Client: How does a nanobody grip a site made of loops, where prolines and other nonpolar side chains lie among charged groups and exposed backbone? My target is a cupin domain protein from Alistipes.

Target sequence: MSRNPLRELRGDPGGESGGVVSADSREARTGSTTIVDTSESWDGTALPSYPAGTPRITILRITIAPGERLAMHRHPVINAGVVLQGELTVVAENGLSKTFSAGSGIVELVNTFHYGENQGTVPVDLVMFYAGGADLPLSVKR

Starting nanobody: QVQLQESGGGLVQAGGSLRLSCAASGSISSSDFMGWYRQAPGKQREFVAISRDGSTQYAGSVKGRFTISRDNAKNTVYLQMNSLEPEDTAVYYCNVLKKEDEYWGQGTQVTVSA

The two are predicted to dock like this:
Amino acid sequence: MSRNPLRELRGDPGGESGGVVSADSREARTGSTTIVDTSESWDGTALPSYPAGTPRITILRITIAPGERLAMHRHPVINAGVVLQGELTVVAENGLSKTFSAGSGIVELVNTFHYGENQGTVPVDLVMFYAGGADLPLSVKR
Amino acid sequence: QVQLQESGGGLVQAGGSLRLSCAASGSISSSDFMGWYRQAPGKQREFVAISRDGSTQYAGSVKGRFTISRDNAKNTVYLQMNSLEPEDTAVYYCNVLKKEDEYWGQGTQVTVSA
């Protein structure tokens, strides 16, 4: 079903002065905001098509301890997500890198080798969605 | 078990073209990934192009210049390389990903002179 009636929820008006308004003094508004909307991975490379055949959705909750670097790998499927805590640094095989803060969306590299690391002092926590197929792995190391 | 044999590498002047081929032995379906990676001297192996079920993807550095194609009847993947630049000099490796099983060829040298 389409999701057409949601309008962008505006937050509190800019320029509100003085005190902090608690959640109890305001009713929540229905709405949405865009975190990411693109046809490219974070390095500007065009994404491949979605796989043909029966889709297979996987959602992972991933935690990366402070100072930890994950192994170099690639994804044969489109994957995207949101950083929930900390700052994730992703380094591509050609040395290009990008750091994603909490609340940021990430559209990860597809077929290009990369690794993620936590250069900070707070755990990185993120949710990643994989748009895969029945016989497709989520990642291939090395 | 899949074995891969690359061919078509060689020496070419900048601006020239080459066509690489990779023939696979064994059972390969259109839903298996077939593609190309390359390794320049002193660098790590990097992605070039990949194909599955008619879908293709290219590294940004080769998009518009290189074209991947497949002949499924011959279990062969091709890489047409046009407008070659010296930075394309590398050993080009054929890659097959069949479910979780990954296969690599021995590589073919491409050298692009200025």

Consultant: It has to combine nonpolar packing with well-placed polar partners. At the start, binder Tyr37, Asn95 and Glu102 engage target Arg74, while binder Phe33 and Leu97 rest against target Pro76. Every structure and effect here is predicted, and none is measured. Numbering runs sequentially along each chain, without an antibody scheme. The template means the best design so far, and edits are always to the binder.

Client: Does Thr56→Ile hurt binding?

Consultant: No, it is predicted to help, and Ile56 enters the template. This CDR2 residue only grazes target Pro48 before and after. Isoleucine keeps threonine's branching and drops its hydroxyl, but the contacts don't explain the gain.

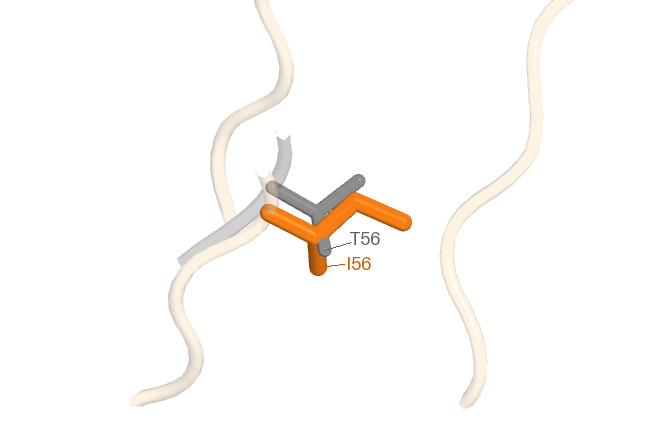
Thr56→Ile, with the old side chain gray and the new one orange; target residues, blue in close-ups, are too distant to appear here. Dashes in these pictures mark polar contacts in a single prediction; the text counts only contacts that most of the models share.

Client: Does Asp53→Asn weaken or strengthen the association?

Consultant: It greatly weakens the predicted association. Asp53 in CDR2 lies against target Ala52, whereas the mutant has no reliable placement. The edit removes a charge with little change in shape, and a contact with alanine doesn't account for so large a loss.

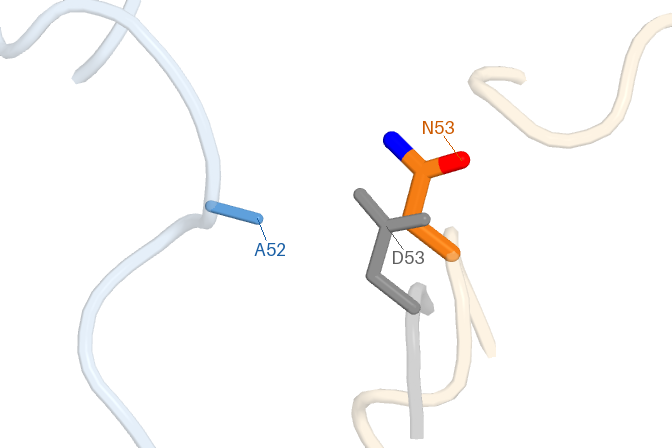
Asp53→Asn beside target Ala52.

Client: Does Gln57→Ile make this a weaker binder?

Consultant: Yes, far weaker in the prediction, with no dependable binding mode. Gln57 in CDR2 hydrogen-bonds to target Asn111 and the backbone of target Ala46 and Val110, and touches target Pro48. Isoleucine's side chain cannot form hydrogen bonds, which probably explains the loss.

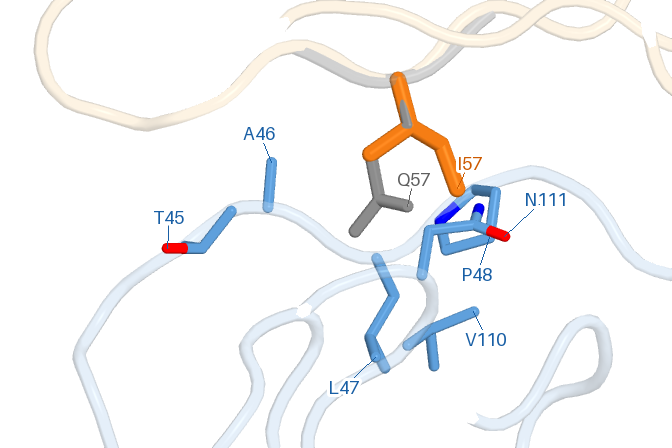
Gln57→Ile, overlaid on the template's pose, near target Ala46, Pro48, Val110 and Asn111.

Client: With Lys99→Arg, would the binder hold on more firmly?

Consultant: Yes, it is expected to, and Arg99 is carried forward. Lys99 in CDR3 simply rests against target Asp135. Arginine keeps that contact and adds a salt bridge, plausibly because its broad guanidinium group reaches the carboxylate more easily.

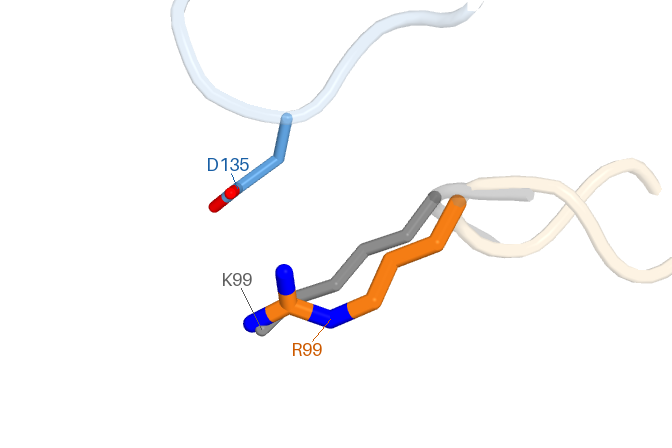
Lys99→Arg beside target Asp135.

Client: True or false: Ser55→Phe, Asn95→Phe and Leu97→Phe together would favor binding.

Consultant: False; they strongly disfavor predicted binding, leaving no convincing complex. In the template, Ser55 in CDR2 hydrogen-bonds to the backbone of target Ser49. In CDR3, Asn95 bonds to target Arg74, and Leu97 meets target Pro76 and Val140. The rings may sacrifice polar bonds and crowd the interface, but no single edit can be blamed.

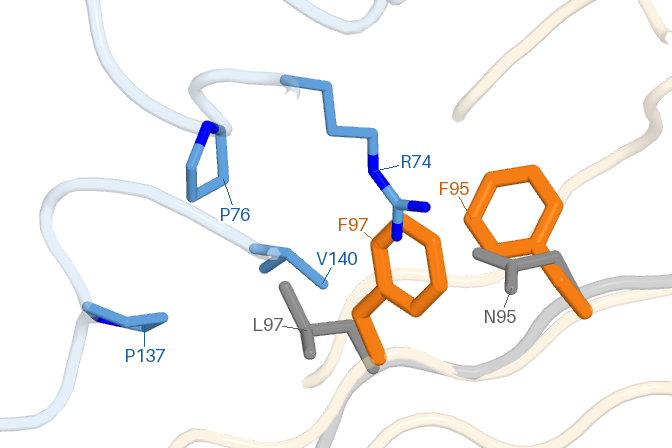
Leu97→Phe and Asn95→Phe, overlaid on the template's pose, near target Arg74, Pro76, Pro137 and Val140.

Client: Would Arg52→Trp, Ser55→Tyr and Glu100→Tyr leave it binding any differently?

Consultant: Yes, much more weakly as modelled, and its position becomes uncertain. Arg52 in CDR2 leans on target Leu136, Ser55 has its backbone bond, and Glu100 in CDR3 only brushes target Pro137. The aromatic replacements may be too bulky together.

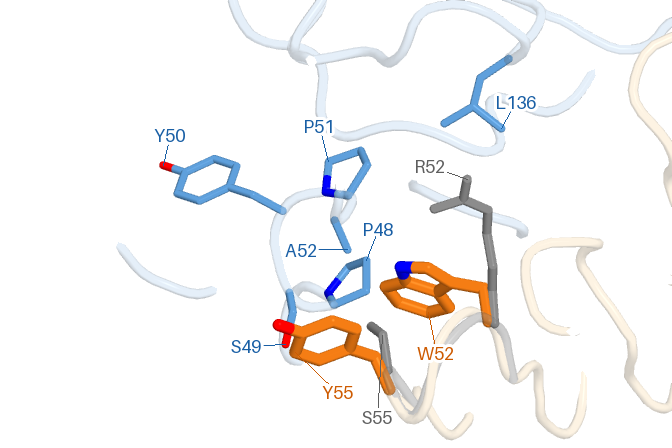
Arg52→Trp and Ser55→Tyr, overlaid on the template's pose, near target Ser49, Pro51 and Leu136.

Client: Do Arg52→Trp, Ser55→Gly and Arg99→Tyr hurt binding?

Consultant: Yes, predicted binding suffers badly, and no trustworthy pose emerges. The original residues contact target Leu136, Ser49 and Asp135, respectively. Tyrosine cannot replace the salt bridge, and glycine may loosen CDR2. Trp52 recurs from the previous mutant, but neither isolates it.

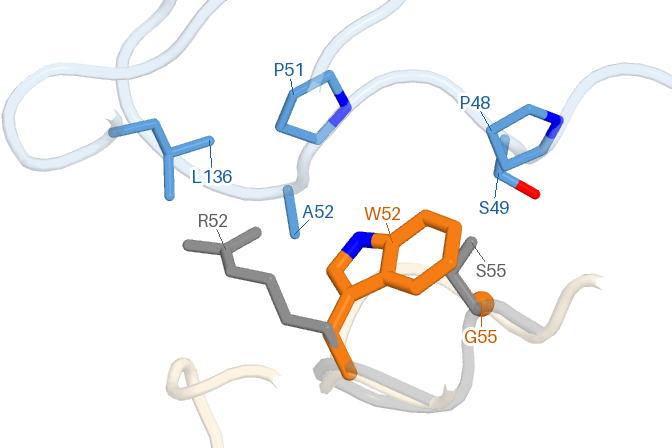
Arg52→Trp and Ser55→Gly, overlaid on the template's pose, near target Ser49, Pro51 and Leu136.

Client: Do Arg52→Tyr, Arg99→Gly and Glu102→Asp weaken or strengthen the association?

Consultant: They do neither appreciably in the prediction, so the template stays. Tyr52 trades contact with target Leu136 for a hydrogen bond to the backbone of target Ser49. Gly99 loses the salt bridge to target Asp135. Asp102 in CDR3 keeps the bridge to target Arg74 and adds contact with target Val140, while binder Trp104 now meets target Phe113. Gains and losses may cancel.

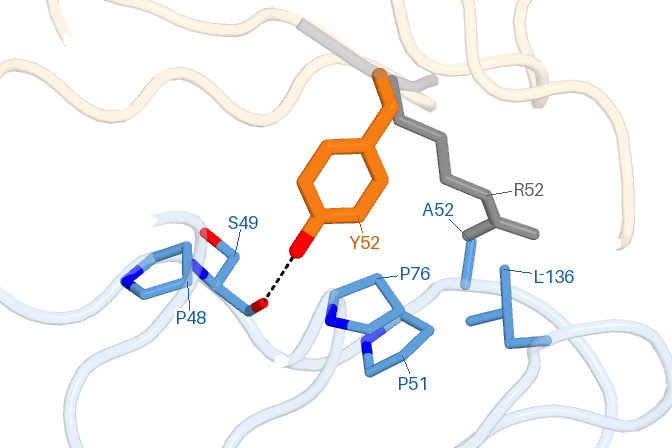
Arg52→Tyr among target Ser49, Pro51, Pro76 and Leu136.

Client: Do Ile56→Pro, Asn95→Gly and Glu100→Lys make it a weaker binder?

Consultant: Yes, far weaker as computed, without a credible docked arrangement. Ile56 and Glu100 hardly reach the target, so losing Asn95's hydrogen bond to target Arg74 is one suspect. Proline could also distort CDR2, and the charge reversal could disturb CDR3.

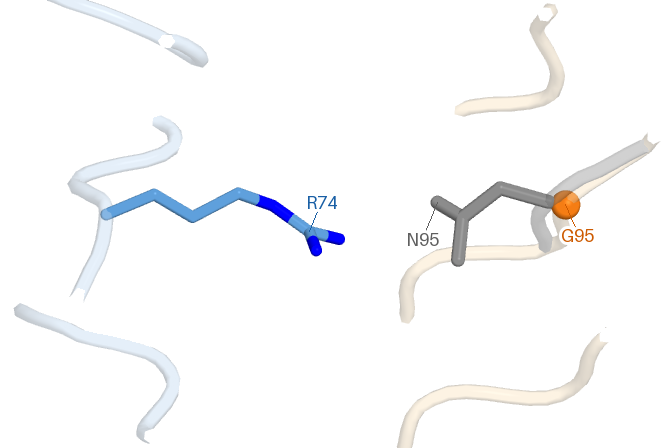
Asn95→Gly, overlaid on the template's pose, beside target Arg74.

Client: With Arg52→Tyr alone, would it hold on more firmly?

Consultant: No, far less firmly, the prediction says. Arg52's packing against target Leu136 gives way to an unresolved interface. The same tyrosine is tolerated alongside Gly99 and Asp102, so its effect appears to depend on other positions.

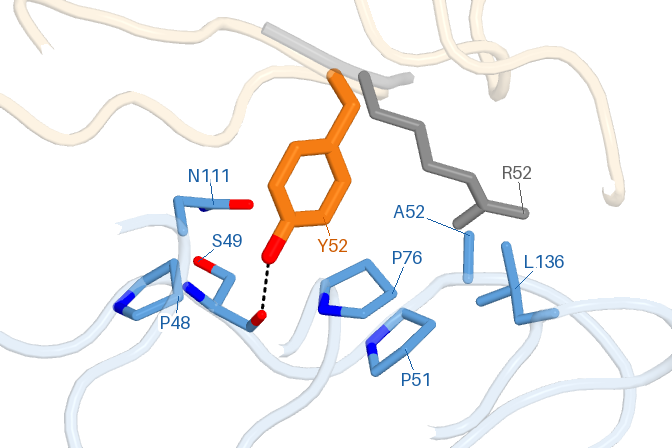
Arg52→Tyr near target Ser49, Pro51, Asn111 and Leu136.

Client: True or false: Asp53→Tyr would favor binding.

Consultant: False; it is predicted to disfavor binding. In this template Asp53 scarcely reaches target Ala52, while tyrosine settles against it. The closer contact doesn't explain the decline, and it shows that extra packing is no guarantee of improvement.

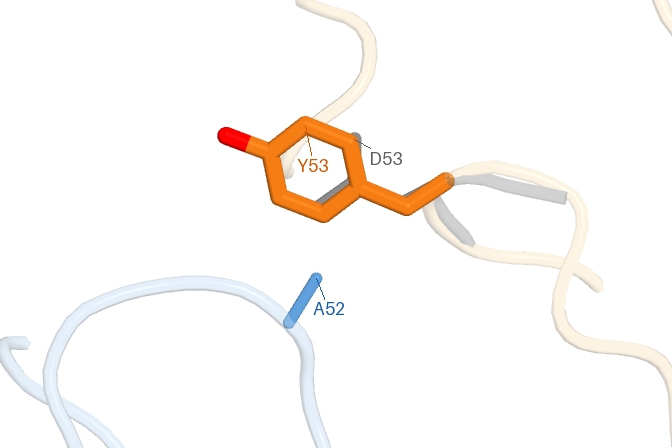
Asp53→Tyr beside target Ala52.

Client: Would Arg99→Phe leave it binding any differently?

Consultant: Yes, much more weakly as modelled, with no clear placement. Phenylalanine is flat like arginine's tip but offers target Asp135 neither charge nor hydrogen bonds. Losing the salt bridge with nothing to compensate is the likely cost.

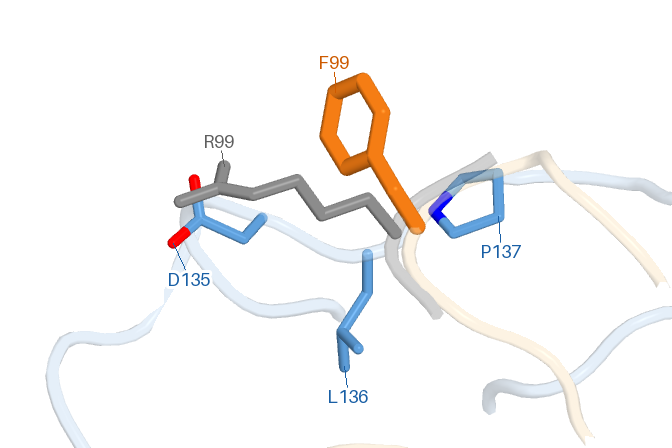
Arg99→Phe, overlaid on the template's pose, near target Asp135, Leu136 and Pro137.

Client: Does Ser55→Asn hurt binding?

Consultant: No, predicted binding is essentially unchanged, and Ser55 stays. Asparagine preserves the hydrogen bond to the backbone of target Ser49 and adds packing there, while binder Trp104 gains contact with target Phe113. Either small polar side chain seems adequate.

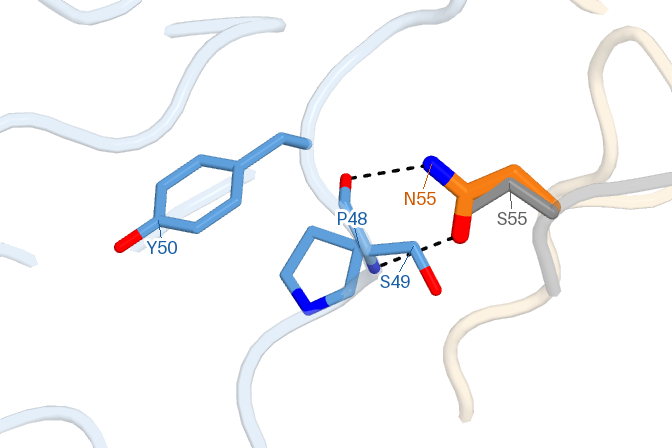
Ser55→Asn beside target Pro48, Ser49 and Tyr50.

Client: Does Arg99→Ile weaken or strengthen the association?

Consultant: It sharply weakens the computed association, and the pose is unreliable. Like phenylalanine, isoleucine puts hydrocarbon where arginine pairs with target Asp135, which suggests that nonpolar bulk is a poor substitute for that charge.

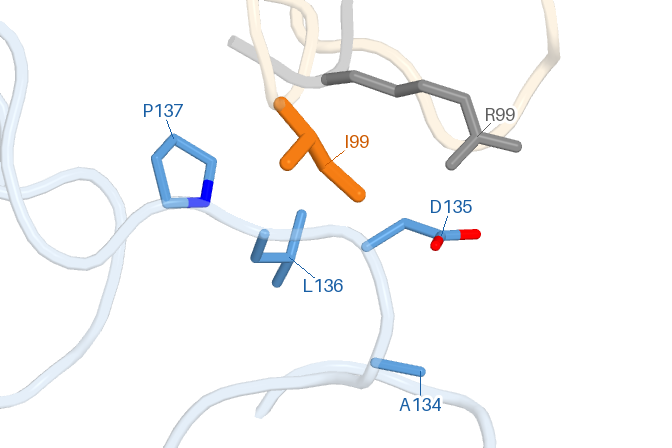
Arg99→Ile, overlaid on the template's pose, near target Ala134, Asp135, Leu136 and Pro137.

Client: Do Arg52→Tyr, Asp53→Tyr and Glu102→Asp make it a weaker binder?

Consultant: No, a stronger one by prediction, and all three join the template. Tyr52 keeps contact with target Leu136 and adds target Pro51, a natural partner for an aromatic ring. Tyr53 lies against target Ala52 and Gly53, forming a backbone-to-backbone hydrogen bond with that alanine. Asp102 retains the bridge to target Arg74 and adds target Val140.

Elsewhere, binder Phe33 gains target Asn111 and binder Ser55 gains target Pro51, while Arg99 loses its packing against target Asp135 but keeps the salt bridge. Each tyrosine is unfavorable alone and Asp102 has no solo test, so the credit belongs to the combination.

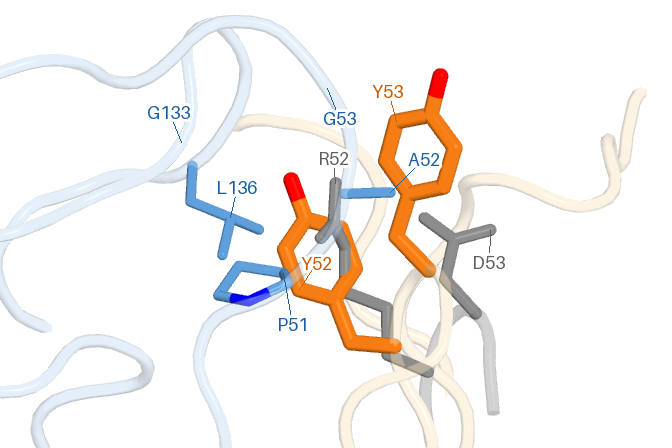
Arg52→Tyr and Asp53→Tyr near target Pro51, Ala52, Gly53 and Leu136.

Client: With Tyr53→Asp, Arg99→Lys and Asp102→Glu, would it hold on more firmly?

Consultant: No, much less firmly as predicted, with no settled binding mode. These reversions alter the residues facing target Ala52, Asp135 and Arg74, though the latter two edits conserve charge. They leave binder Tyr52 with Asp53 and Glu102, the same grouping that fares badly in the lone Arg52→Tyr mutant.

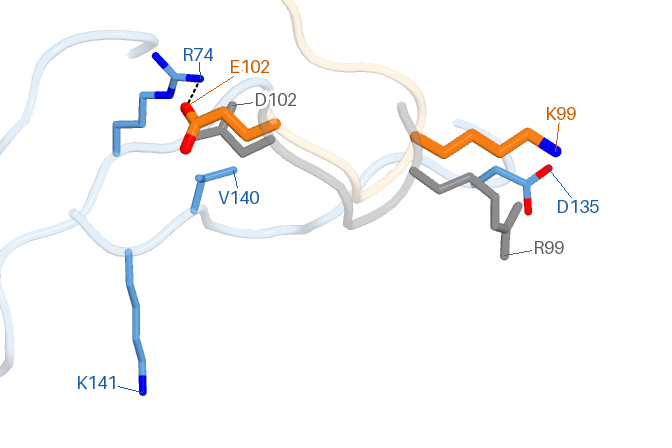
Asp102→Glu and Arg99→Lys near target Arg74, Asp135 and Val140.

Client: True or false: Tyr52→Gln, Ser55→Glu and Asp102→Asn would favor binding.

Consultant: False; modelled binding falls steeply, and the complex is ill defined. Glutamine removes the ring against target Pro51 and Leu136, glutamate brings length and charge near target Ser49, and asparagine cannot form a salt bridge with target Arg74. Any of these could contribute.

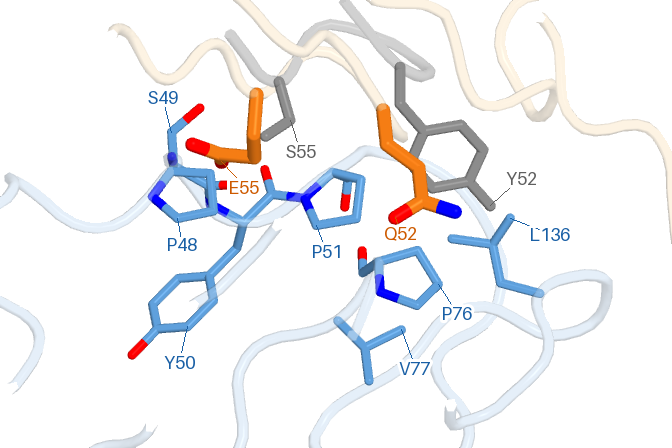
Ser55→Glu and Tyr52→Gln, overlaid on the template's pose, near target Ser49, Pro51 and Leu136.

Client: Would Tyr53→Leu leave it binding any differently?

Consultant: Yes, more strongly in the prediction, so Leu53 is kept. It preserves the backbone hydrogen bond and packing with target Ala52 but gives up target Gly53, and binder Phe33 loses contact with target Asn111. The smaller side chain may fit more comfortably, though the contacts alone don't explain the gain.

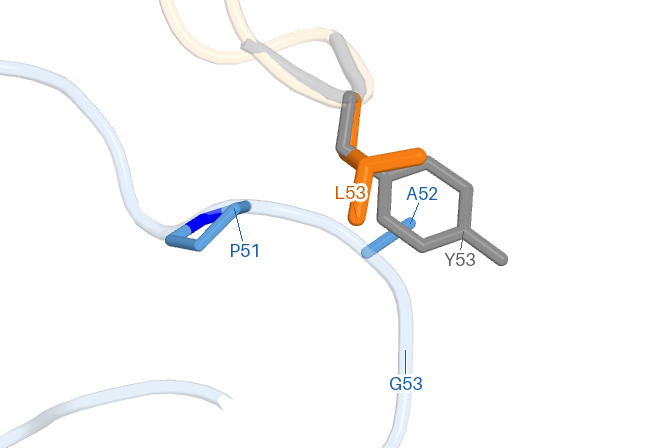
Tyr53→Leu beside target Pro51, Ala52 and Gly53.

Client: Which design is best overall?

Consultant: The one carrying Arg52→Tyr, Asp53→Leu, Thr56→Ile, Lys99→Arg and Glu102→Asp. It is predicted to bind far better than the start, with a confidently modelled interface.

Its sequence: QVQLQESGGGLVQAGGSLRLSCAASGSISSSDFMGWYRQAPGKQREFVAISYLGSIQYAGSVKGRFTISRDNAKNTVYLQMNSLEPEDTAVYYCNVLKREDDYWGQGTQVTVSA

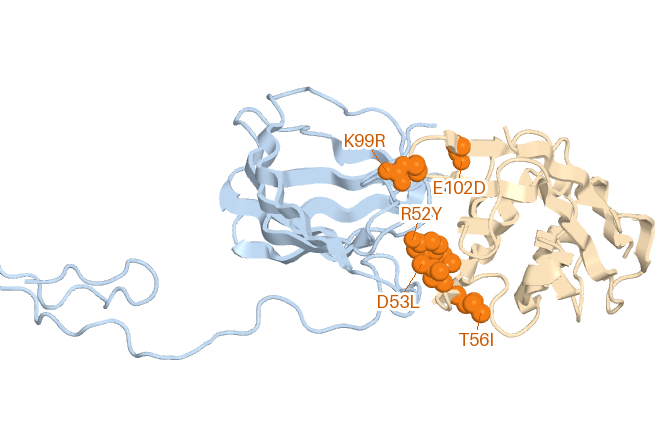
The final complex, with the target pale blue, the binder pale orange and side chains that differ from the start as orange spheres.

Client: What does this target want from a binder?

Consultant: The predictions favor complementary partners for two target charges. Target Arg74 takes a salt bridge from binder Asp102 and hydrogen bonds from binder Tyr37 and Asn95, while target Asp135 pairs best with arginine at binder position 99. Nonpolar binder Phe33 and Leu97 cover target Pro76 and Leu136. In the framework, Phe47 and Ile50 meet target Asn111, although no edit tests them.

In CDR2, they favor glutamine at 57 and a small polar residue at 55 for bonding to the target's backbone, with isoleucine between them. Tyrosine at 52 and leucine at 53 suit target Pro51 and Ala52 when Asp102 accompanies them.

They discourage nonpolar replacements at 57 or 99, and the combinations that remove Asn95, neutralize position 102 or put a ring at 55. Binder positions 52, 53 and 102 are best judged together, since edits predicted to hurt alone can help in combination.